Designing a minibinder against ComK

The target was the competence protein ComK from Evansella, or possibly one domain of it. The binding site combined a largely helical face, rich in tyrosines, with a loop and an extended strand at the C-terminal end of the chain.

Target sequence: MNEIILENYRINGQTLAILPVYHIDYQSVVMEGSKTIYVKAKPMKLIESACISGGADYNGRRRAVMCQLDIRRKVPIPVNREKDIYAFPTHSPKQYDCHWLFYSQIFCITPHPDNPNKSQITFINERRLELDIAPWLLVKQMYKTGYVKTKFGLELTDLHSSTKML

Starting binder, 74 residues: MIYKVFVSLKEISKNKYDLEANAISRDGNGFVIFQKTFKEVEIKGDTFTIDAIFKDVDGKLIEITKHLRLKLKQ

The two are predicted to dock like this:
């Protein structure tokens, strides 16, 4: 029964989610691909370190999003645009229960079958995560993050859109 | 059903892009997100069309057509 606990963790293109945990030996659980990684550092430390590795600190990235897009709460962060790493918080980043989810890794968010006020997240690799967070809250964060990614990427103008059920 | 579709491009080489489309919808069972990626898409000029068929969590097929203009940097 040996658990490998890392001091630090480098967020990368396979990172799915960072979960806050209350534990004597570690403070983050990271979902990366098919792996579950236990990390001593708190989730916010992992995000801050990844932002620096991506070329600018967390506060600078946060401020850019706030000022350019008029987003003031639970601000999504373009952690590393070149690697397509965009993360959003589920709560205020200062709250202990704040989870960090990675926009490009999420396939769908549905209500939990046992409780519609809880969420089931399915990642693009078919891995799943259940959160005691209302689905509409997570979808709002997905909308914000999609907007951030669009605005910090190549500029596109929507000329026409249609949806048809087959 | 109402979808919000986010499209992003990453330039791979001249006139070639990796394209990602995320369709976010609300159905009777919750909020559903679909992602589709197109590799090495060639865009002539500054306009293009995305035609994608998504399968929602209930197995229903949804066709999304989106016409877009890429703003060229000058």
């Amino acid at each position: 029964m040996n658990e490998i606990i890392l001091e630090n963790y480098r967020i990368n293109g396979q990172t799915l989610a960072i979960l806050p945990v209350y534990h004597i030996d570690y403070q983050s659980v990271v979902m990366e691909g098919s792996k579950t990684i236990y990390v001593k550092a708190k989730p916010m430390k992992l995000i801050e370190s990844a932002c620096i590795s991506g070329g600018a600190d967390y506060n600078g990235r946060r401020r850019a999003v706030m000022c350019q897009l008029d987003i003031r709460r639970k601000v999504p962060i373009p952690v590393n645009r070149e690697k397509d790493i965009y993360a959003f918080p589920t709560h205020s980043p200062k709250q202990y229960d704040c989870h960090w989810l990675f926009y490009s890794q999420i396939f769908c968010i549905t209500p939990h079958p046992d409780n519609p006020n809880k969420s089931q997240i399915t990642f693009i690799n078919e891995r799943r995560l259940e959160l005691d967070i209302a689905p509409w809250l997570l979808v709002k964060q997905m909308y914000k993050t999609g907007y951030v990614k669009t605005k910090f990427g190549l500029e596109l103008t929507d000329l026409h859109s249609s949806t048809k059920m087959l | 059903m109402i979808y919000k579709v986010f499209v992003s491009l990453k330039e791979i080489s001249k006139n070639k892009y990796d394209l990602e489309a995320n369709a976010i919808s609300r159905d009777g069972n919750g909020f559903v997100i679909f992602q589709k990626t197109f590799k090495e898409v060639e865009i002539k000029g500054d306009t293009f069309t995305i035609d994608a068929i998504f399968k929602d969590v209930d197995g229903k097929l949804i066709e999304i057509t989106k016409h877009l203009r890429l703003k060229l940097k000058q």

Every structure and outcome here reflects a computational prediction about the interface, with nothing measured in a laboratory.

At the start, binder strands 1 to 3 lay against the helical face, around target Y103, Y143 and Y147. Binder strand 5 and the following loop paired through backbone hydrogen bonds with the target's tail, from E155 to L166. Each design was made by substitution in the template, meaning the best binder so far. Below, positions up to 74 belong to the binder and all higher numbers to the target.

1. The variant with Q to L at position 35, L to I at 61 and L to F at 68 was predicted to bind more weakly than the template. Q35 had hydrogen-bonded to the backbone of target S104, which a leucine side chain cannot do, while L61 and L68 had rested against L166 and D158. The variant could not be placed reliably, so its new contacts were unknown.

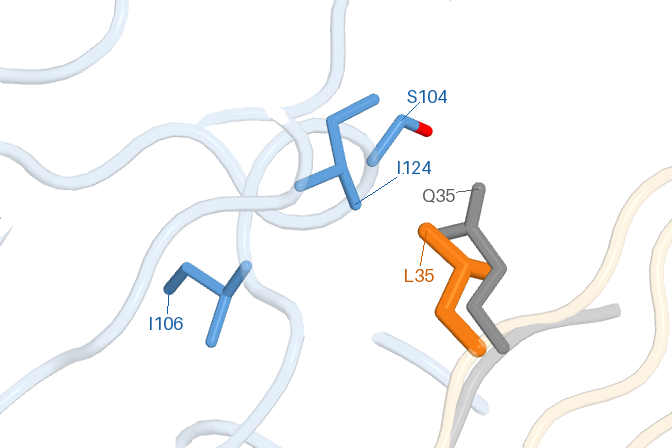
Q to L at position 35 near target S104, I106 and I124, with the old side chain gray, the new one orange and target residues blue. Here and below, any dashes link polar atoms that lie close in one sampled model; a bond that most other predictions lack is treated as absent in the text.

2. With L to F at position 68 and R to K at 69, the binder was expected to bind less readily. In strand 5, L68 had touched target D158, and R69 had paired with the T157 backbone and leaned on L159. Both substitutions preserved chemical class, so shape may have mattered, but no dependable complex emerged to show how.

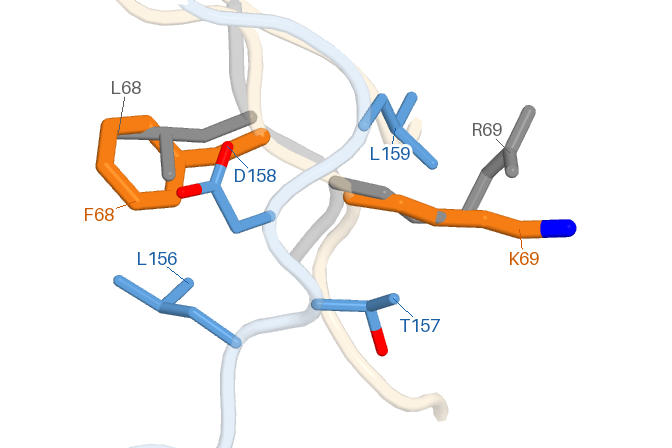
L to F at position 68 and R to K at 69, beside target L156 to L159.

3. Placed in the template, F to D at position 34 and K to V at 71 shifted predicted binding unfavorably. F34 had contacted target F107, and K71 had formed a salt bridge with E155. The new arrangement was uncertain, but either a charge beside an aromatic ring or the missing ion pair could have been costly.

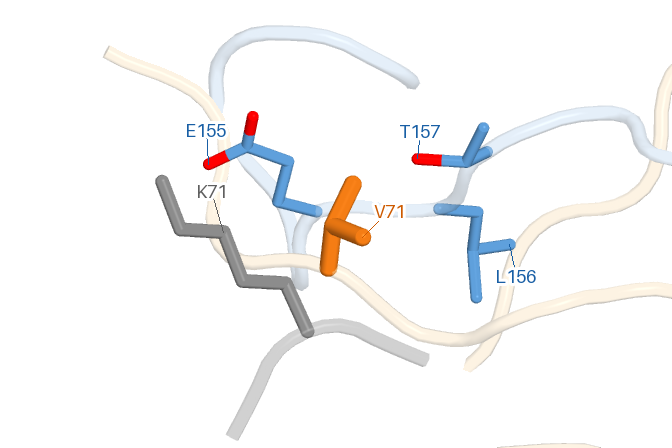
K to V at position 71, overlaid on the earlier pose, with target E155, L156 and T157.

4. I to R at position 62 and I to Y at 64 appeared detrimental to modelled binding. These strand 5 isoleucines had only grazed target S162 to K164, so their contacts did not explain the result. Isoleucine favors extended structure and may have steadied the pairing strand.

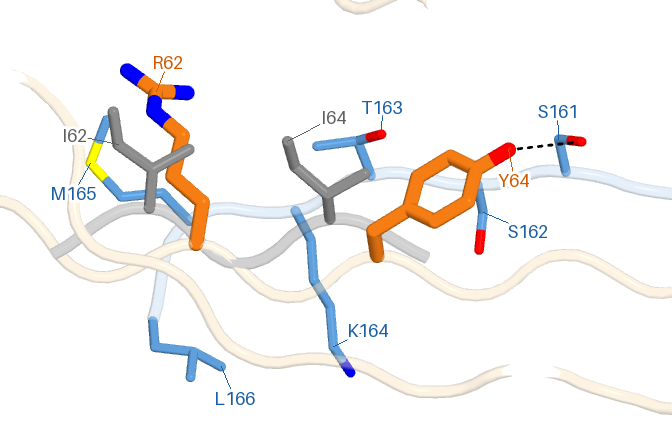
I to R at position 62 and I to Y at 64, along target S161 to L166.

5. Incorporating K to R at position 10 and F to V at 34 was predicted to boost affinity greatly. V34, in strand 3, kept the contact with target F107 using a smaller nonpolar side chain. R10 lost the hydrogen bond that K10 had made to the E82 backbone. Elsewhere, binder K4 gained contact with Y147 and I33 left M142. Valine may have suited the strand while avoiding the charge of the earlier aspartate, although neither substitution was tested alone. This design became the template.

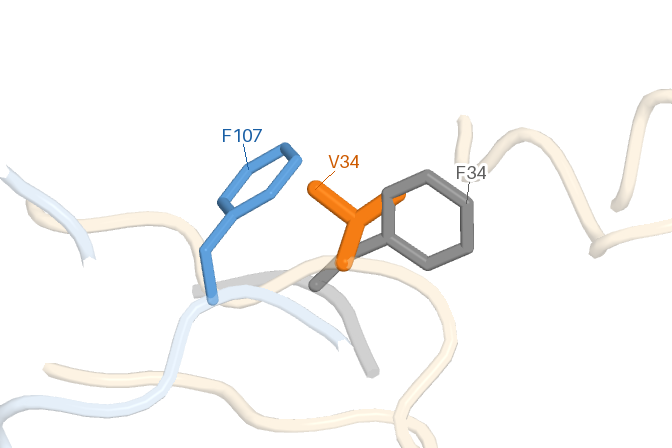
F to V at position 34, beside target F107.

6. The variant with F to L at position 6, I to V at 24 and V to P at 32 was predicted to bind more strongly than the template. L6 retained the contacts with target Y143, G146 and Y147, and V24 kept Y143 while exchanging M142 for V139. Where V32 had only brushed the target, P32 settled against P135, W136 and V139. Binder V7 and E20 also gained hydrogen bonds to T150 and Y103, respectively, although K4 left Y147. Smaller nonpolar side chains may have let the sheet sit more snugly. All three substitutions were carried forward.

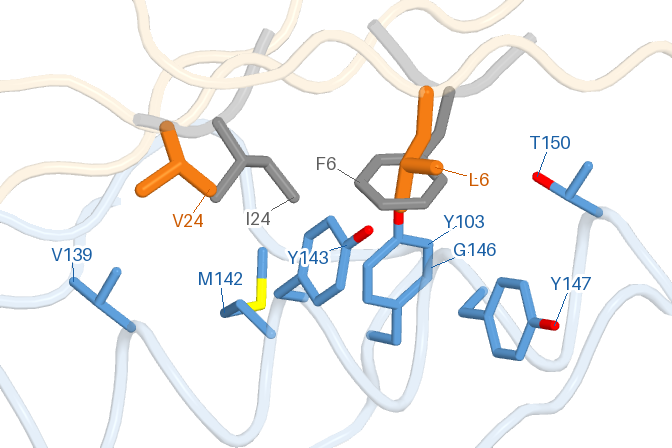
F to L at position 6 and I to V at 24, with target V139, M142, Y143, G146 and Y147.

7. In the new template, L to Y at position 9, N to Q at 22 and R to M at 69 shifted computed binding very unfavorably. L9 had touched target L156, N22 had hydrogen-bonded to Y103, and R69 had lain along T157 and L159. Larger residues at 9 and 22 might have spoiled a close fit, but the variant's placement was too uncertain to tell.

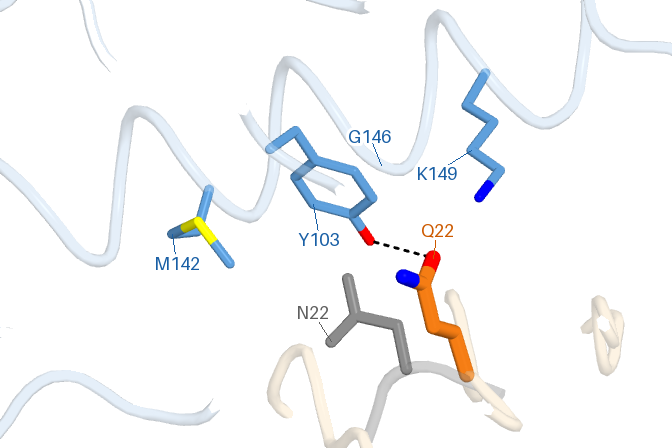
N to Q at position 22, with target Y103, M142, G146 and K149.

8. K to Q at position 4 and E to R at 63 appeared highly detrimental to predicted binding. K4 had rested on target Y143, while E63 had made both a backbone hydrogen bond and a salt bridge with K164. Arginine would put like charges together there, a plausible penalty that no reliable structure confirmed.

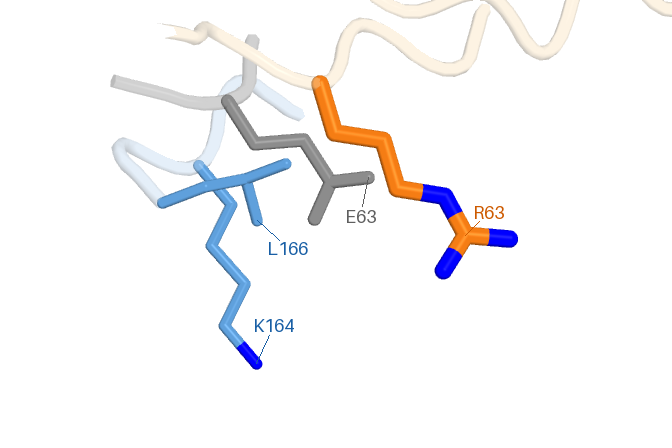
E to R at position 63, beside target K164 and L166.

9. Incorporating E to R at position 20 and E to Q at 63 was expected to reduce affinity sharply. E20, in strand 2, had hydrogen-bonded to target Y103 and formed a salt bridge with K149, as E63 had with K164. The new contacts were unresolved, but neither replacement could offer those lysines a negative charge.

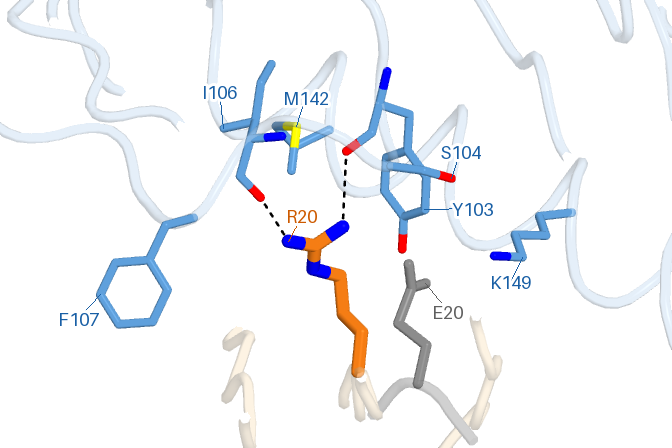
E to R at position 20, with target residues including Y103, F107 and K149.

10. The variant with K to Q at position 4 and I to L at 64 was predicted to bind far more weakly than the template. K4 had contacted target Y143, whereas I64 had scarcely reached S162 and T163. These modest contacts did not explain so large a loss. Both designs containing Q4 fared badly, but each carried a second substitution.

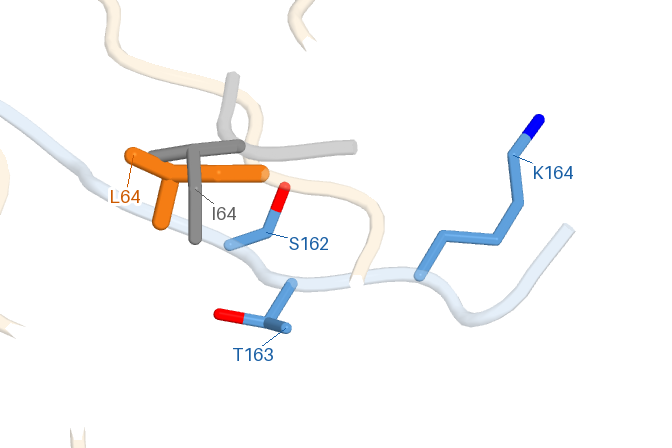
I to L at position 64, overlaid on the earlier pose, with target S162, T163 and K164.

11. With E to Y at position 20, E to Q at 63 and H to L at 67, the binder was expected to bind much less readily. The acidic partners of target K149 and K164 were again removed, which suggested a cause shared with design 9. However, H67 had paired with the backbone of L159 and H160, and its replacement could also have contributed.

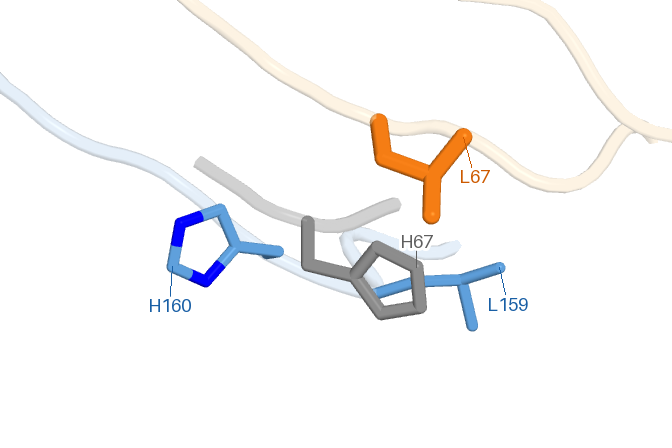
H to L at position 67, beside target L159 and H160.

12. Placed in the template, L to Q at position 6 and F to Y at 38 shifted modelled binding strongly for the worse. L6 had covered target Y143, G146 and Y147, and F38 had met I124. Both substitutions brought polar groups to largely nonpolar contacts, where shedding water may have gone uncompensated.

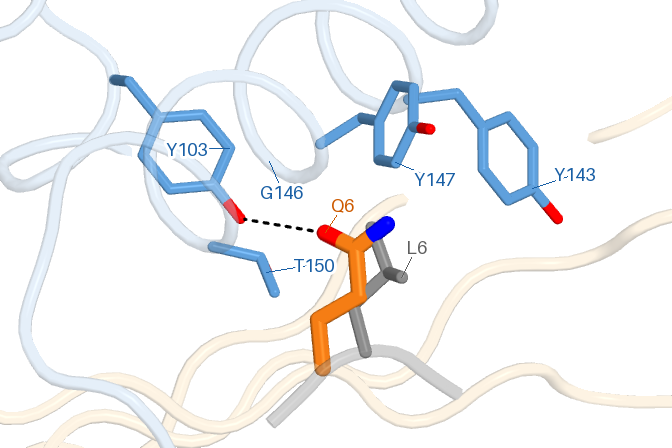
L to Q at position 6, with target Y103, Y143, G146, Y147 and T150.

13. L to I at position 6 and D to N at 56 appeared very harmful to predicted binding. D56 had only skimmed target M165. Isoleucine branches nearer the backbone than leucine or phenylalanine and might have fitted poorly over G146, but without a trustworthy structure the cause stayed open.

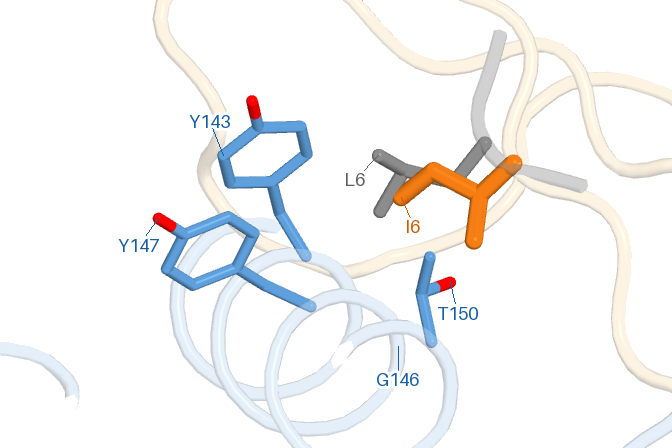
L to I at position 6, overlaid on the earlier pose, with target Y143, G146, Y147 and T150.

14. Incorporating T to R at position 65, K to N at 66 and K to R at 71 was predicted to reduce affinity greatly. T65 had paired with the backbone of target S162, and K66 and K71 had formed salt bridges with D158 and E155. Arginine preserved the charge at 71, but asparagine removed it at 66, one possible source of the loss.

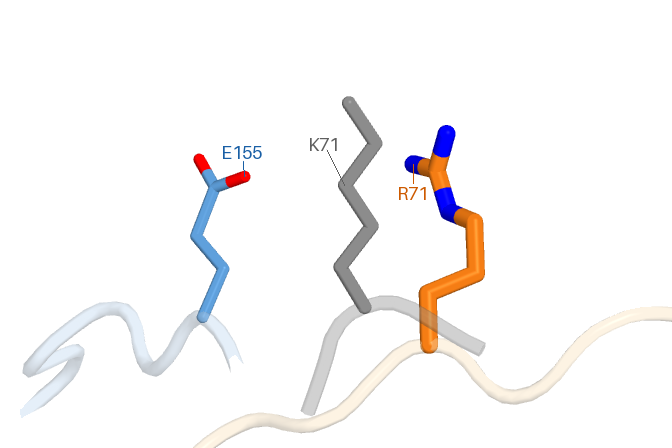
K to R at position 71, overlaid on the earlier pose, beside target E155.

15. The variant with I to L at position 33 and K to Y at 66 was expected to bind far more weakly than the template. I33 had touched target T110, and K66 had engaged both D158 and S161. Tyrosine could not supply the salt bridge to D158, which may have loosened the hold on the tail.

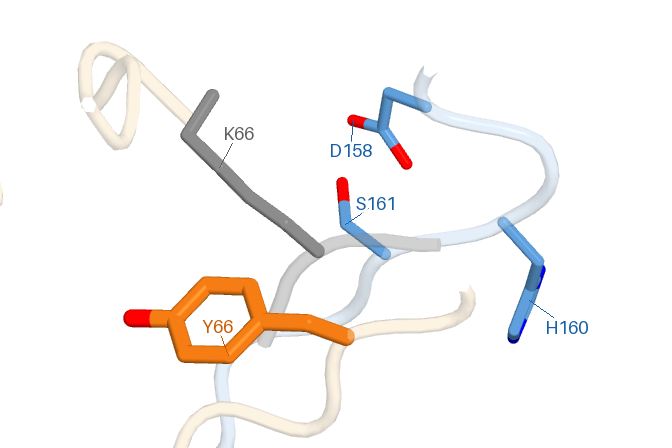
K to Y at position 66, with target D158, H160 and S161.

16. With F to Y at position 48, K to Q at 66 and L to N at 68, the binder was predicted to bind much less readily. F48 had lain against target L156, and K66 and L68 had both met D158. A third replacement of K66 thus accompanied a large loss, hinting that its charge mattered, although added polarity at 48 and 68 was also a plausible cause.

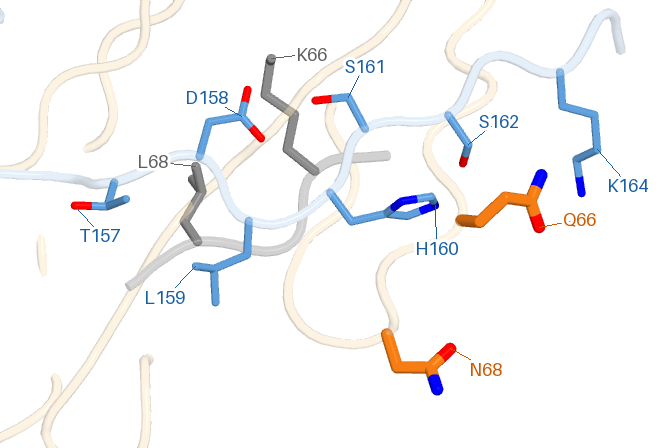
K to Q at position 66 and L to N at 68, overlaid on the earlier pose, near target T157 to S162.

17. In the template, F to W at position 31 and H to E at 67 shifted computed binding very unfavorably. F31 had contacted target P111 and P116, and H67 had leaned on L159. The variant had no well-defined placement. Tryptophan may have been too bulky, or glutamate, like leucine before it, may have been a poor substitute for the histidine ring.

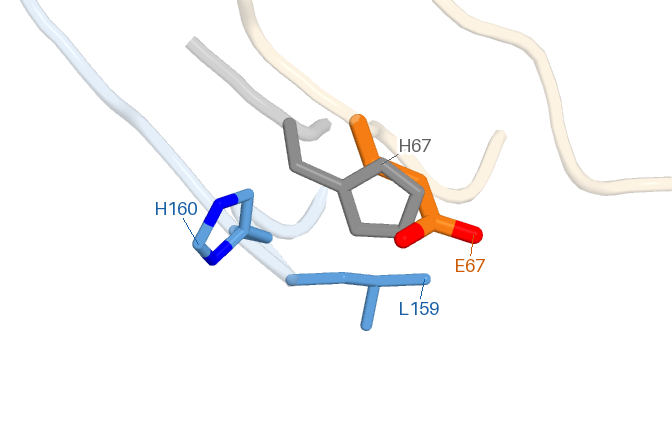
H to E at position 67, beside target L159 and H160.

18. R to F at position 26 and L to K at 70 appeared highly beneficial to predicted binding. R26, in strand 2, had lacked a consistent partner, whereas F26 lay against target Y147. In the loop, L70 had contacted L154 and L156, but K70 only grazed L156. The binder also moved on the target. K4 left Y143 for a hydrogen bond to the T150 backbone and a salt bridge with E155, while L6 traded Y143 and G146 for K149. The new aromatic contact and the release of the leucine may together have favored this arrangement. Both substitutions were kept.

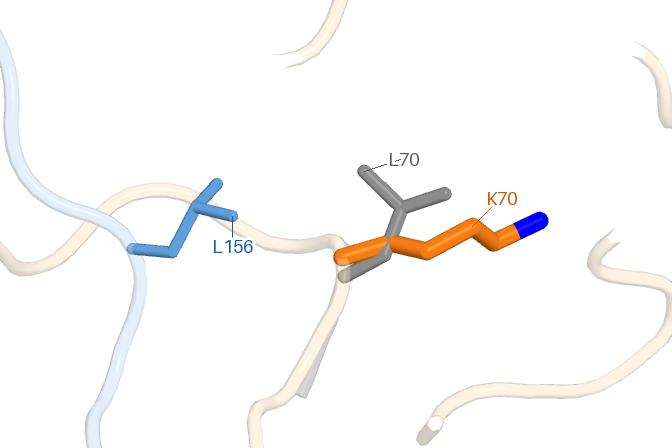
L to K at position 70 beside target L156, with the old binder overlaid on the new pose.

Design 18 was the best overall, with a confidently modelled interface and far better predicted binding than the start. It combined the substitutions of designs 5, 6 and 18.

Final sequence: MIYKVLVSLREISKNKYDLEANAVSFDGNGFPIVQKTFKEVEIKGDTFTIDAIFKDVDGKLIEITKHLRKKLKQ

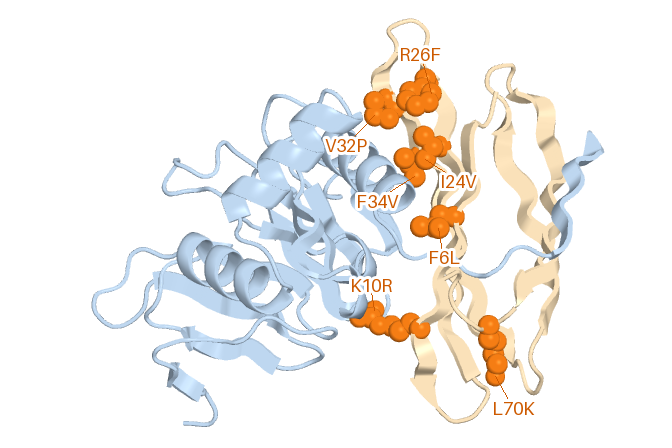
The whole final complex, with the target pale blue, the binder pale orange and side chains that differ from the start as orange spheres.

The predictions favored a binder that held both the tail and the helical face of ComK. Along the tail, binder positions 61, 63, 65, 67, 69, 71 and 73 supplied backbone hydrogen bonds. Nonpolar side chains accompanied them, with L9, F48 and L68 on target L156, and I53 and L61 on L166, while the H67 ring lay on L159. Complementary charges joined binder K66 to target D158, K4 to E155 and E20 to K149.

On the helical face, the favored design used modest nonpolar residues at binder positions 6, 24, 32 and 34. It placed aromatic rings at 26, 31 and 38, against target Y147, Y143 and F107 respectively, and a short amide at 22 to hydrogen-bond with Y103.

The predictions disfavored designs that removed or reversed the charges at binder positions 4, 20, 63 and 66, or added polarity at 6, 34, 38 and 48. Every design that altered strand 5 also lost ground, even when the change was conservative. Because substitutions always came in groups, these preferences remained inferences about any single position.